The starting design is a nanobody set against the T9SS type B sorting domain-containing protein of Chryseobacterium, or possibly one domain of it. Its CDR2 runs along a target strand, its CDR3 follows a target loop, and framework side chains fill the space between. The structures and binding effects described here come from prediction, so they are plausible estimates rather than measurements.

Target sequence: MRTKSGCYIGQKNFSIFNIPNAISPNADGVNDTWKISGLENYPGTEVYLYDRQGAIIYKEIIKKKPFQWDGKYDSQPVATGNYWYTIKVSDGRIYNGWLLIKNR

Starting nanobody: EVQLVESGGGLVQPGGSLRLSCAASGFTISSYVMAWFRQAPGKEREFVAESGSRGLTAYGASVVGRFTMSRDDSKNTVYLQMNSLRAEDTAVYYCAAADKDGEGGEFDYWGQGTLVTVSS

A model of the two together, with the target as the first chain:
Amino acid sequence: MRTKSGCYIGQKNFSIFNIPNAISPNADGVNDTWKISGLENYPGTEVYLYDRQGAIIYKEIIKKKPFQWDGKYDSQPVATGNYWYTIKVSDGRIYNGWLLIKNR
Amino acid sequence: EVQLVESGGGLVQPGGSLRLSCAASGFTISSYVMAWFRQAPGKEREFVAESGSRGLTAYGASVVGRFTMSRDDSKNTVYLQMNSLRAEDTAVYYCAAADKDGEGGEFDYWGQGTLVTVSS
Repeated sequence: MRTKSGCYIGQKNFSIFNIPNAISPNADGVNDTWKISGLENYPGTEVYLYDRQGAIIYKEIIKKKPFQWDGKYDSQPVATGNYWYTIKVSDGRIYNGWLLIKNR
Repeated sequence: EVQLVESGGGLVQPGGSLRLSCAASGFTISSYVMAWFRQAPGKEREFVAESGSRGLTAYGASVVGRFTMSRDDSKNTVYLQMNSLRAEDTAVYYCAAADKDGEGGEFDYWGQGTLVTVSS
């Protein structure tokens, strides 16, 4: 049922995120960066990306700008493969998943 | 008419398990983001679990590792398996749905809730 009163208990709406599971940073303008719209509405959200050994290859604490990541670690493109992510949204949601990165 | 009807709530002892169901009608869950929320008396509504139409899942920090959400598109139903229950899991549990594909949507559809009581 679409809500007839419109009242959410707890005073907070939870936005839905579209978290891509693949990027191809080959500079063709298609899926070149990992973008997650809406995280900027949840300042303090933490984004972590890990290699298969569990080392952090990217970390960001969301402030005001939209999140995107260009697929680089120490200014070098990461190797093609699957990378683990954890996103700890400031509203208490925790997303875990894999990101496939296809370089060339 | 869109409806979400939760069931399966009840009284359970600490350490026990319970499985909640949410049957949807008036829409097909296959293209929807489905979620569970809960609210204890005097507290803000808390996110419990989310299952996206493309397999994305999320859990609240207080339940990760203990609760598992699943969906059965053929029955137009989502489930919440709750294991290792604790007194602090006592709440009314709500099923919710977002009718937008992808980013920017909000949960516009809500069930009436099912009460889970974990006795200490």

Numbering is sequential along each chain, not by an antibody scheme. The nanobody's Tyr59 and Ala61 form backbone hydrogen bonds with the target's Ile94 and Gly92, while its Glu50 makes a salt bridge to target Arg93. Along the loop, the nanobody's Gly104 and Gly105 bond to the backbone of target Ile16, and its Phe37, Phe47 and Phe107 gather around target Phe14. This is the first working design, and all mutations are in the nanobody.

## Candidate 1

E50V with G104L is predicted to weaken binding. Valine cannot reproduce Glu50's salt bridge to target Arg93 or its hydrogen bond to target Tyr95, and leucine may restrict a backbone that bonded to target Ile16. No reliable pose emerges to test either explanation, and the working design stands.

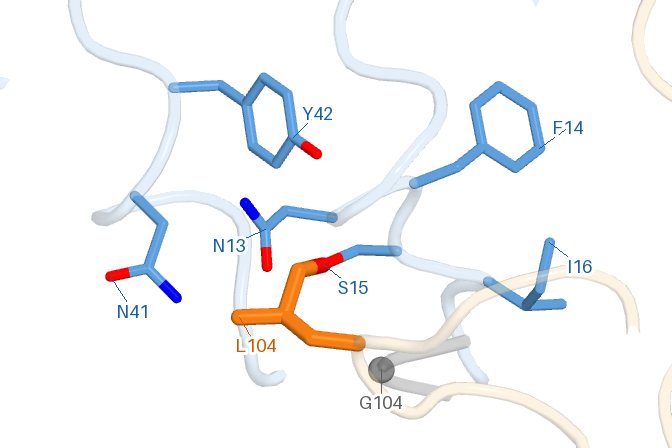
G104L near target Phe14, Ser15 and Ile16, with the old side chain in gray, the new one in orange and target residues in blue. These views use one predicted model apiece and draw its polar contacts as dashes; the discussion ignores those that don't recur across predictions.

## Candidate 2

A58Y and G104N rank lower and are dropped. Ala58 rested against target Tyr95, where a second aromatic ring may not fit, and position 104 again loses its flexible glycine. The pose is too uncertain to show new contacts.

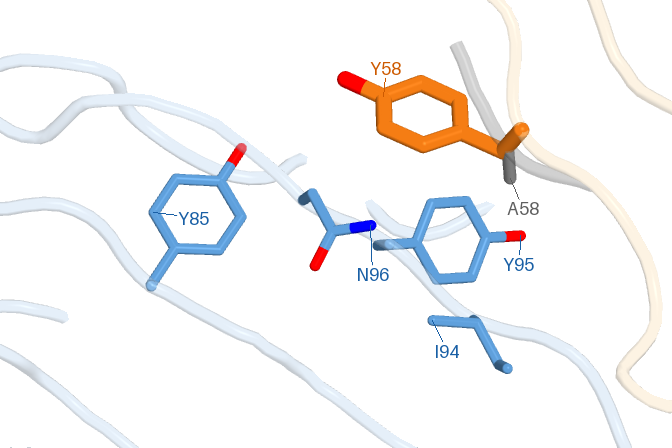
A58Y beside target Tyr85, Ile94, Tyr95 and Asn96.

## Candidate 3

With G52D and A58G, predicted affinity increases greatly. Asp52, like the glycine before it, has no stable target contact, and Gly58 only grazes target Ile94 and Tyr95. The gains lie nearby: the nanobody's Thr57 forms a backbone hydrogen bond with target Asn96, and its Arg54 reaches target Asn21.

Removing the methyl group may let CDR2 settle against the strand, though Asp52 could also contribute. The gain comes despite losing the Glu50 salt bridge, Ala98's packing on target Ile16 and Glu103's hydrogen bond to target Ser37. This becomes the working design.

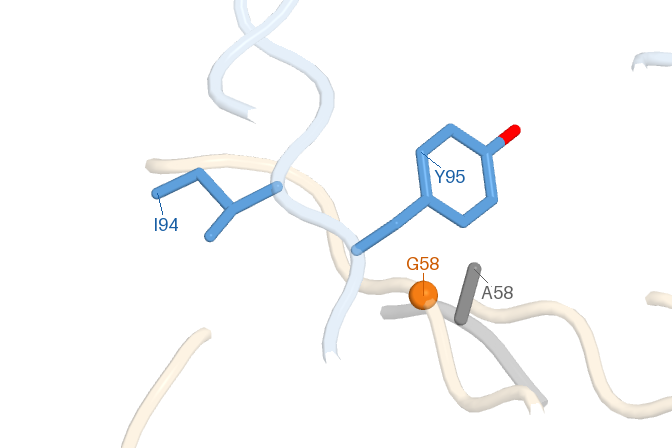
A58G next to target Ile94 and Tyr95.

## Candidate 4

L56Q, T57D and Y59N are predicted to bind far worse and are discarded. Gln56 still lies against target Ile19 and Tyr95, and both backbone bonds to the strand survive, but the nanobody's Arg54 trades packing on target Asn21 for a bond to the Ile19 backbone. Polar glutamine plausibly suits this hydrophobic patch less well than leucine does.

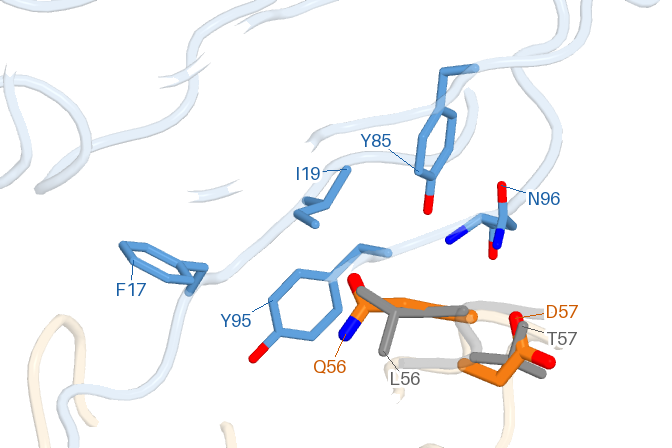
L56Q and T57D near target Ile19, Tyr95 and Asn96.

## Candidate 5

R54S together with G58A lowers predicted affinity, so neither is kept. Serine loses arginine's hydrogen bond to target Asn18 and its packing on Asn21. Ala58 meets target Tyr95 again and the pose shifts, restoring the nanobody's Glu50 salt bridge but breaking its Thr57 backbone bond. This reversal supports the idea that glycine at 58 permits the closer strand pairing.

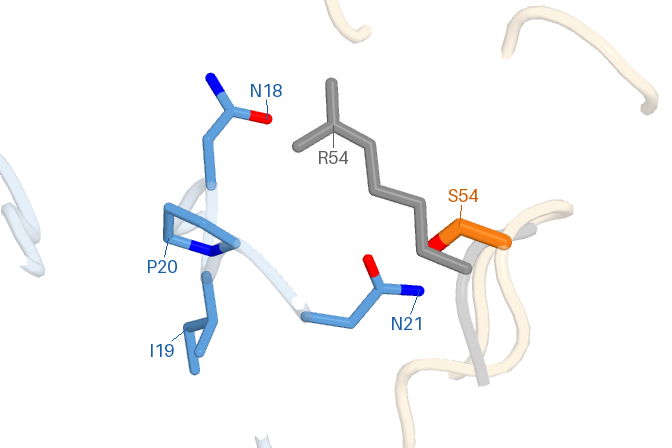
R54S beside the target segment from Asn18 to Asn21.

## Candidate 6

R54S, E103Q and E106D rank far below the working design, which is retained. Ser54 touches target Asn21 here but makes no bond to Asn18, and Gln103 gives up glutamate's packing on that same asparagine. Asp106 picks up target Gln11, apparently too little to compensate.

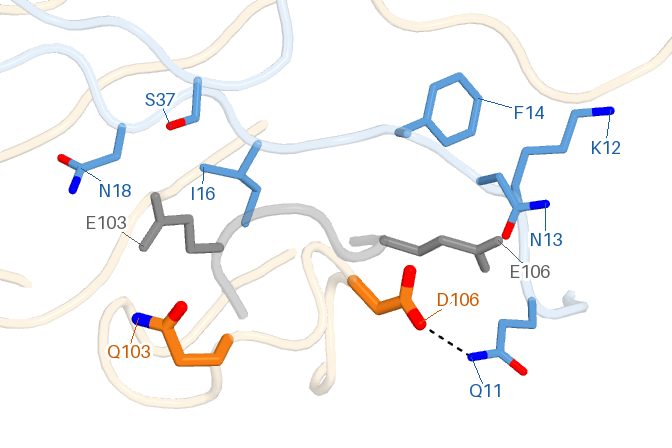
E106D and E103Q among target Gln11, Asn13, Ile16 and Asn18.

## Candidate 7

Predicted affinity falls sharply with R54T and T57N, and both are set aside. Thr54 only brushes target Asn21 and no longer bonds to Asn18, while Asn57 loses the backbone bond to target Asn96. CDR2 thus seems to loosen from both the loop and the strand.

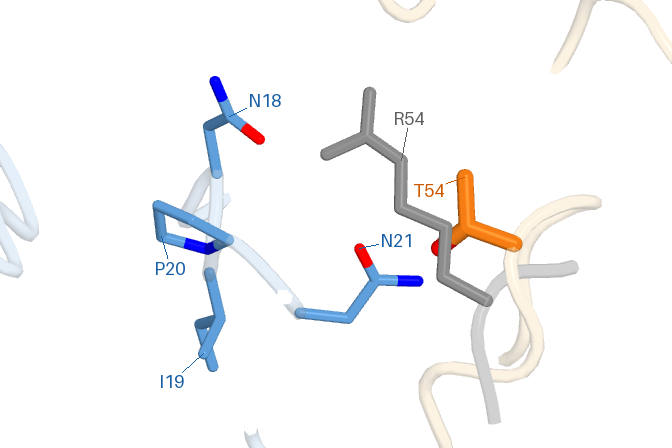
R54T near target Asn18, Pro20 and Asn21.

## Candidate 8

Y59S, F107Y and D108S leave predicted binding about unchanged and are not adopted. Ser59 keeps the bond to target Ile94, which needs only backbone atoms. Tyr107 still covers target Ile16, though no longer Phe14, and Ser108 skims target Thr3 where aspartate had no stable partner.

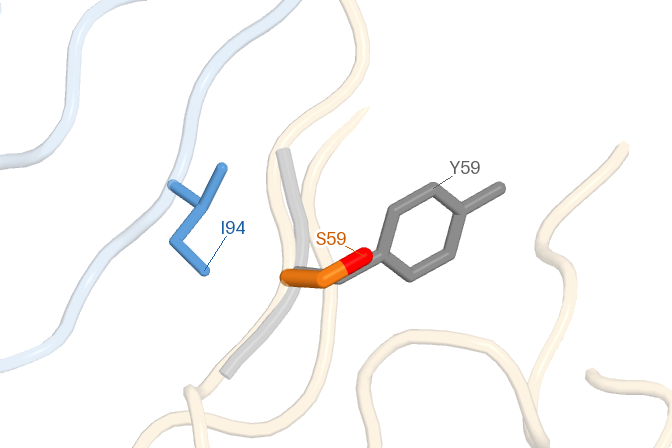
Y59S beside target Ile94.

## Candidate 9

T57R and G58L are predicted to weaken binding greatly, leaving the working design in place. No dependable pose is found. Leucine may crowd target Ile94 and Tyr95, which glycine just cleared, and disrupt the bond from position 57 to target Asn96, but arginine could share the blame.

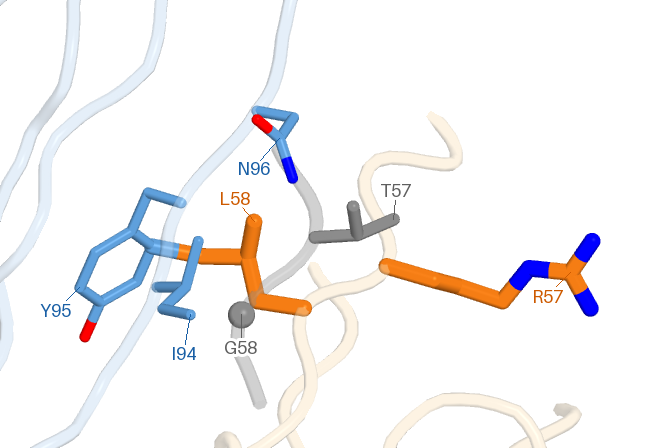
G58L and T57R against target Ile94, Tyr95 and Asn96.

## Candidate 10

The pair V33L and E103D ranks lower and is not carried forward. Leu33 presses on target Ile16 more than valine did, while the shorter Asp103 mostly withdraws from target Asn18. Either the added bulk is unhelpful or the lost contact outweighs it.

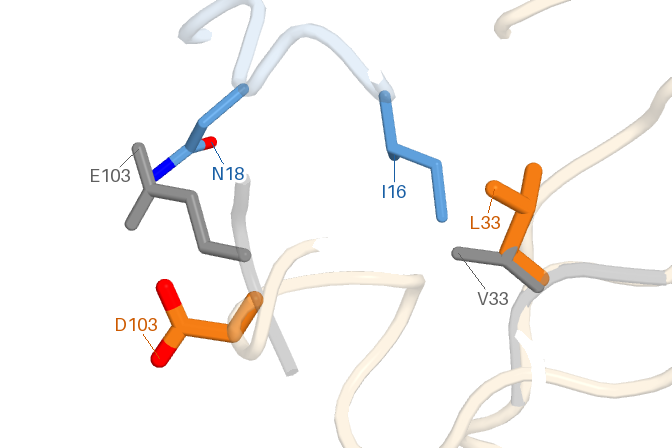
E103D and V33L near target Asn18 and Ile16, with the old binder laid onto the new pose.

## Candidate 11

V33A and A98G are predicted to strengthen binding. Although smaller, Ala33 packs against target Ile16 where valine only grazed it, and Gly98 remains at the edge of that residue. The nanobody's Gly102 gains a backbone hydrogen bond to target Asn18, and its Glu103 meets target Ser37. Trimming these side chains perhaps lets the loops seat more closely, and both mutations join the working design.

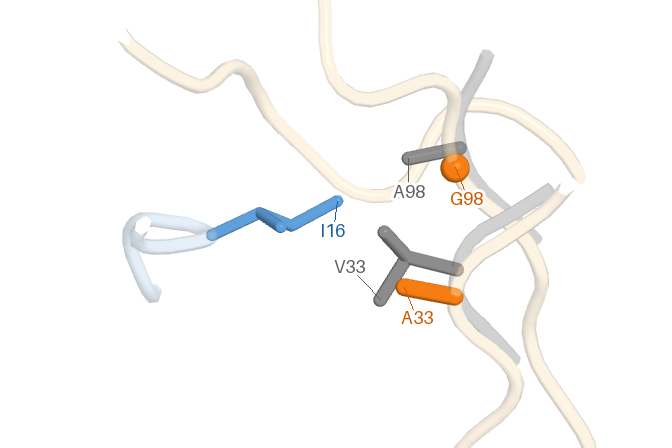
V33A and A98G around target Ile16.

## Candidate 12

R54H with G98S causes a large decrease in predicted affinity and is rejected. In the working design, Arg54 hydrogen-bonds to target Asn18 and also makes backbone-mediated bonds with Asn21 and Trp98. Histidine keeps only the packing on Asn21. Ser98 has the same marginal contact with target Ile16 as glycine, while the nanobody's Glu103 leaves target Ser37.

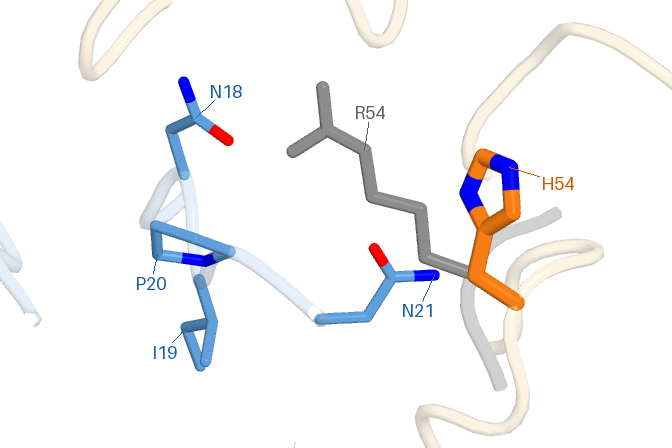
R54H beside target Asn18 through Asn21.

## Candidate 13

A33D, G55S and E103N are predicted to bind better. Ser55 nestles against target Gly97 and Trp98, which glycine hardly reached, and hydrogen-bonds to the Trp98 backbone. Asp33 stays against target Ile16, and Asn103 eases away from target Ser37.

The nanobody's Lys100 now packs on target Asn18, while its Gly102 bond to Asn18 and Arg54 bond to Asn21 disappear. The serine hydroxyl offers the clearest explanation, although its effect is not isolated. All three mutations enter the working design.

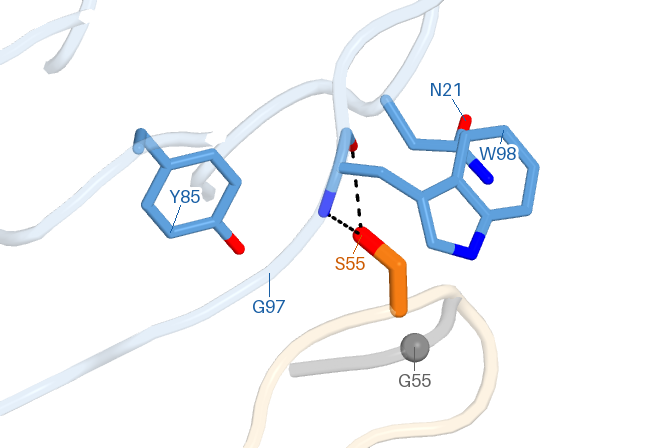
G55S near target Asn21, Tyr85, Gly97 and Trp98.

## Candidate 14

S55I, G104L and G105K rank much lower and go no further. Isoleucine has no hydroxyl for the target's Trp98 backbone and only skims Asn96. Leu104 makes glancing contacts, and Lys105 keeps its backbone bond to target Ile16 and adds packing there. However, the nanobody's Arg54 and Lys100 both let go of target Asn18, suggesting that the disturbance spreads.

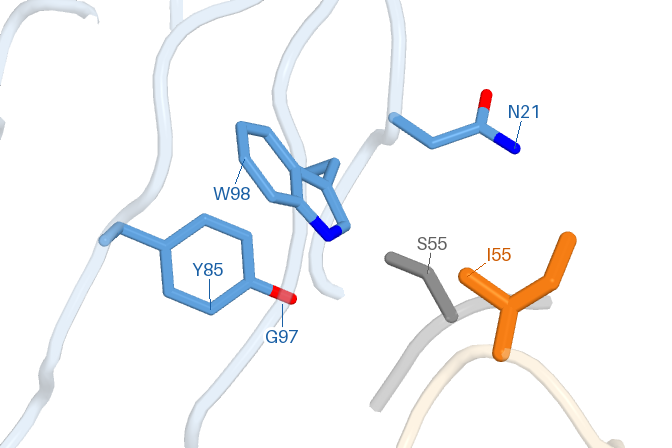
S55I near target Tyr85, Gly97 and Trp98.

## Candidate 15

R54L and K100L are predicted to bind much worse, so the working design holds. Leu54 retains packing on target Asn21 but cannot bond to Asn18. Lys100 lay along target Ile16 and Asn18 and bonded to the Phe17 backbone, whereas Leu100 finds no lasting contact. This loop appears to need long side chains with hydrogen-bonding tips.

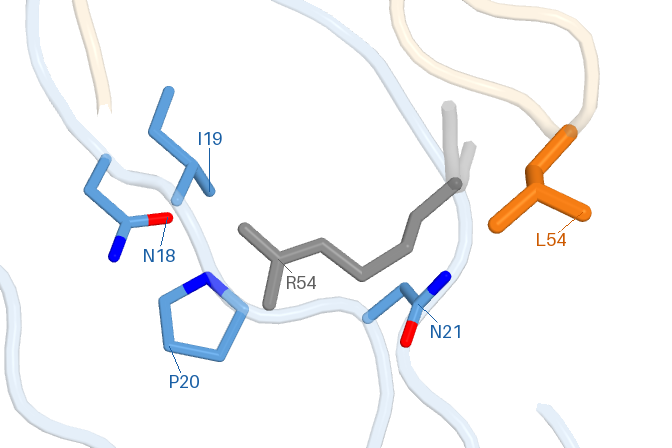
R54L beside target Asn18, Ile19, Pro20 and Asn21.

## Candidate 16

Predicted affinity decreases with S55F and T57F, which are left behind. Phe57 preserves the backbone bond to target Asn96, but Phe55 loses serine's packing and hydrogen bond at target Trp98. The nanobody's Phe47 also leaves target Tyr95, and a new bond from its Gln39 to target Gln11 does not appear to compensate.

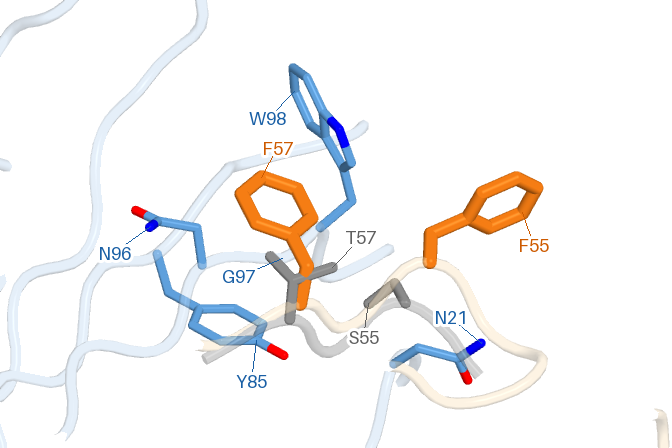
S55F and T57F along target Asn96, Gly97 and Trp98.

## Candidate 17

D52R, F107Q and D108R rank far lower and are not retained. Asp52 only grazed target Ile19 and Asp108 had no stable contact, while Phe107 covered target Ile16. Losing that hydrophobic cover or reversing two charges could be responsible, but without a trustworthy pose the cause remains open.

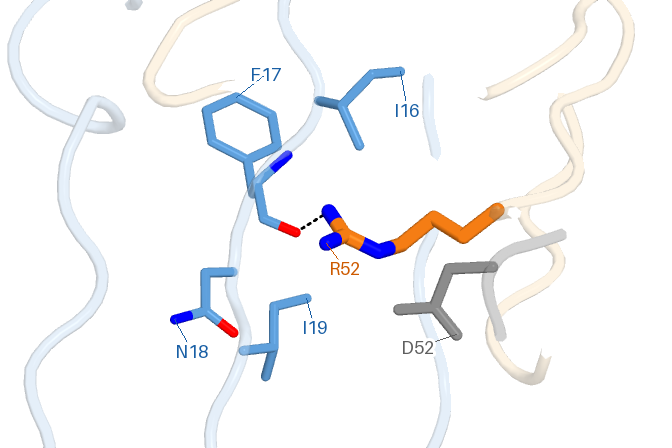
D52R near target Ile16, Phe17, Asn18 and Ile19.

## Candidate 18

R54Y with D108Q is predicted to weaken binding and is dropped. Tyrosine packs on target Asn21 but misses arginine's bond to Asn18, and the nanobody's Lys100 loses its hold on target Phe17 and Asn18. Position 108 has no stable contact before or after, making the arginine's loss the likelier cause.

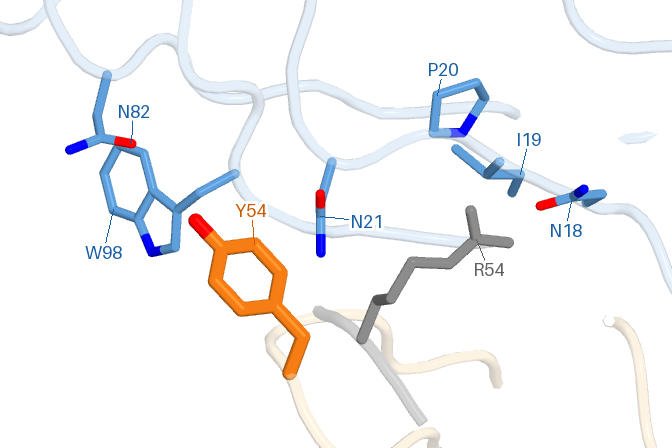
R54Y among target Asn18, Asn21, Asn82 and Trp98.

## The final design

Candidate 13 is the best overall, ranking far above the start with a confidently modelled interface. It differs from the start by V33D, G52D, G55S, A58G, A98G and E103N.

Final nanobody: EVQLVESGGGLVQPGGSLRLSCAASGFTISSYDMAWFRQAPGKEREFVAESDSRSLTGYGASVVGRFTMSRDDSKNTVYLQMNSLRAEDTAVYYCAAGDKDGNGGEFDYWGQGTLVTVSS

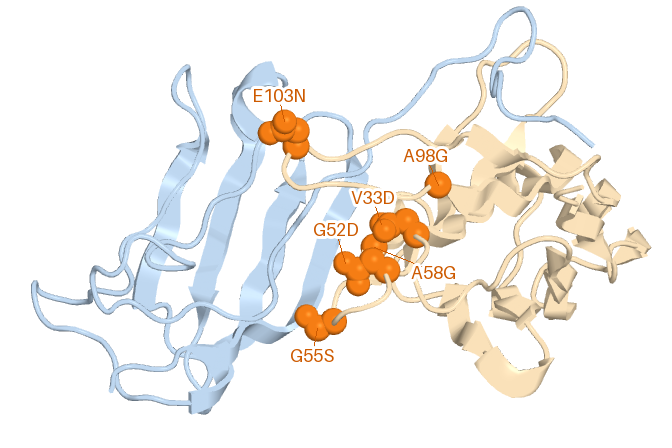
The whole final complex, with the target in pale blue, the binder in pale orange and side chains that differ from the start as orange spheres.

Along the target strand from Gly92 to Trp98, the predictions favor close backbone pairing through nanobody positions 57, 59 and 61. They favor glycine at 58, a small hydrogen-bonding serine at 55, hydrophobic leucine at 56 and Glu50 bonded to target Tyr95. Position 59 appears to tolerate a smaller side chain, and the salt bridge to target Arg93 appears dispensable.

At the target loop, they favor the nanobody's long, basic Arg54 and Lys100 around Asn18. Target Ile16 is best served by compact residues at 33 and 98, an aromatic ring at 107 and a backbone bond from 105, while the nanobody's Phe37 and Phe47 cover target Phe14. The changes to avoid are bulk at 55 or 58 and replacement of Arg54 or Gly104. Every candidate making such a change ranks lower, though always with other mutations alongside it.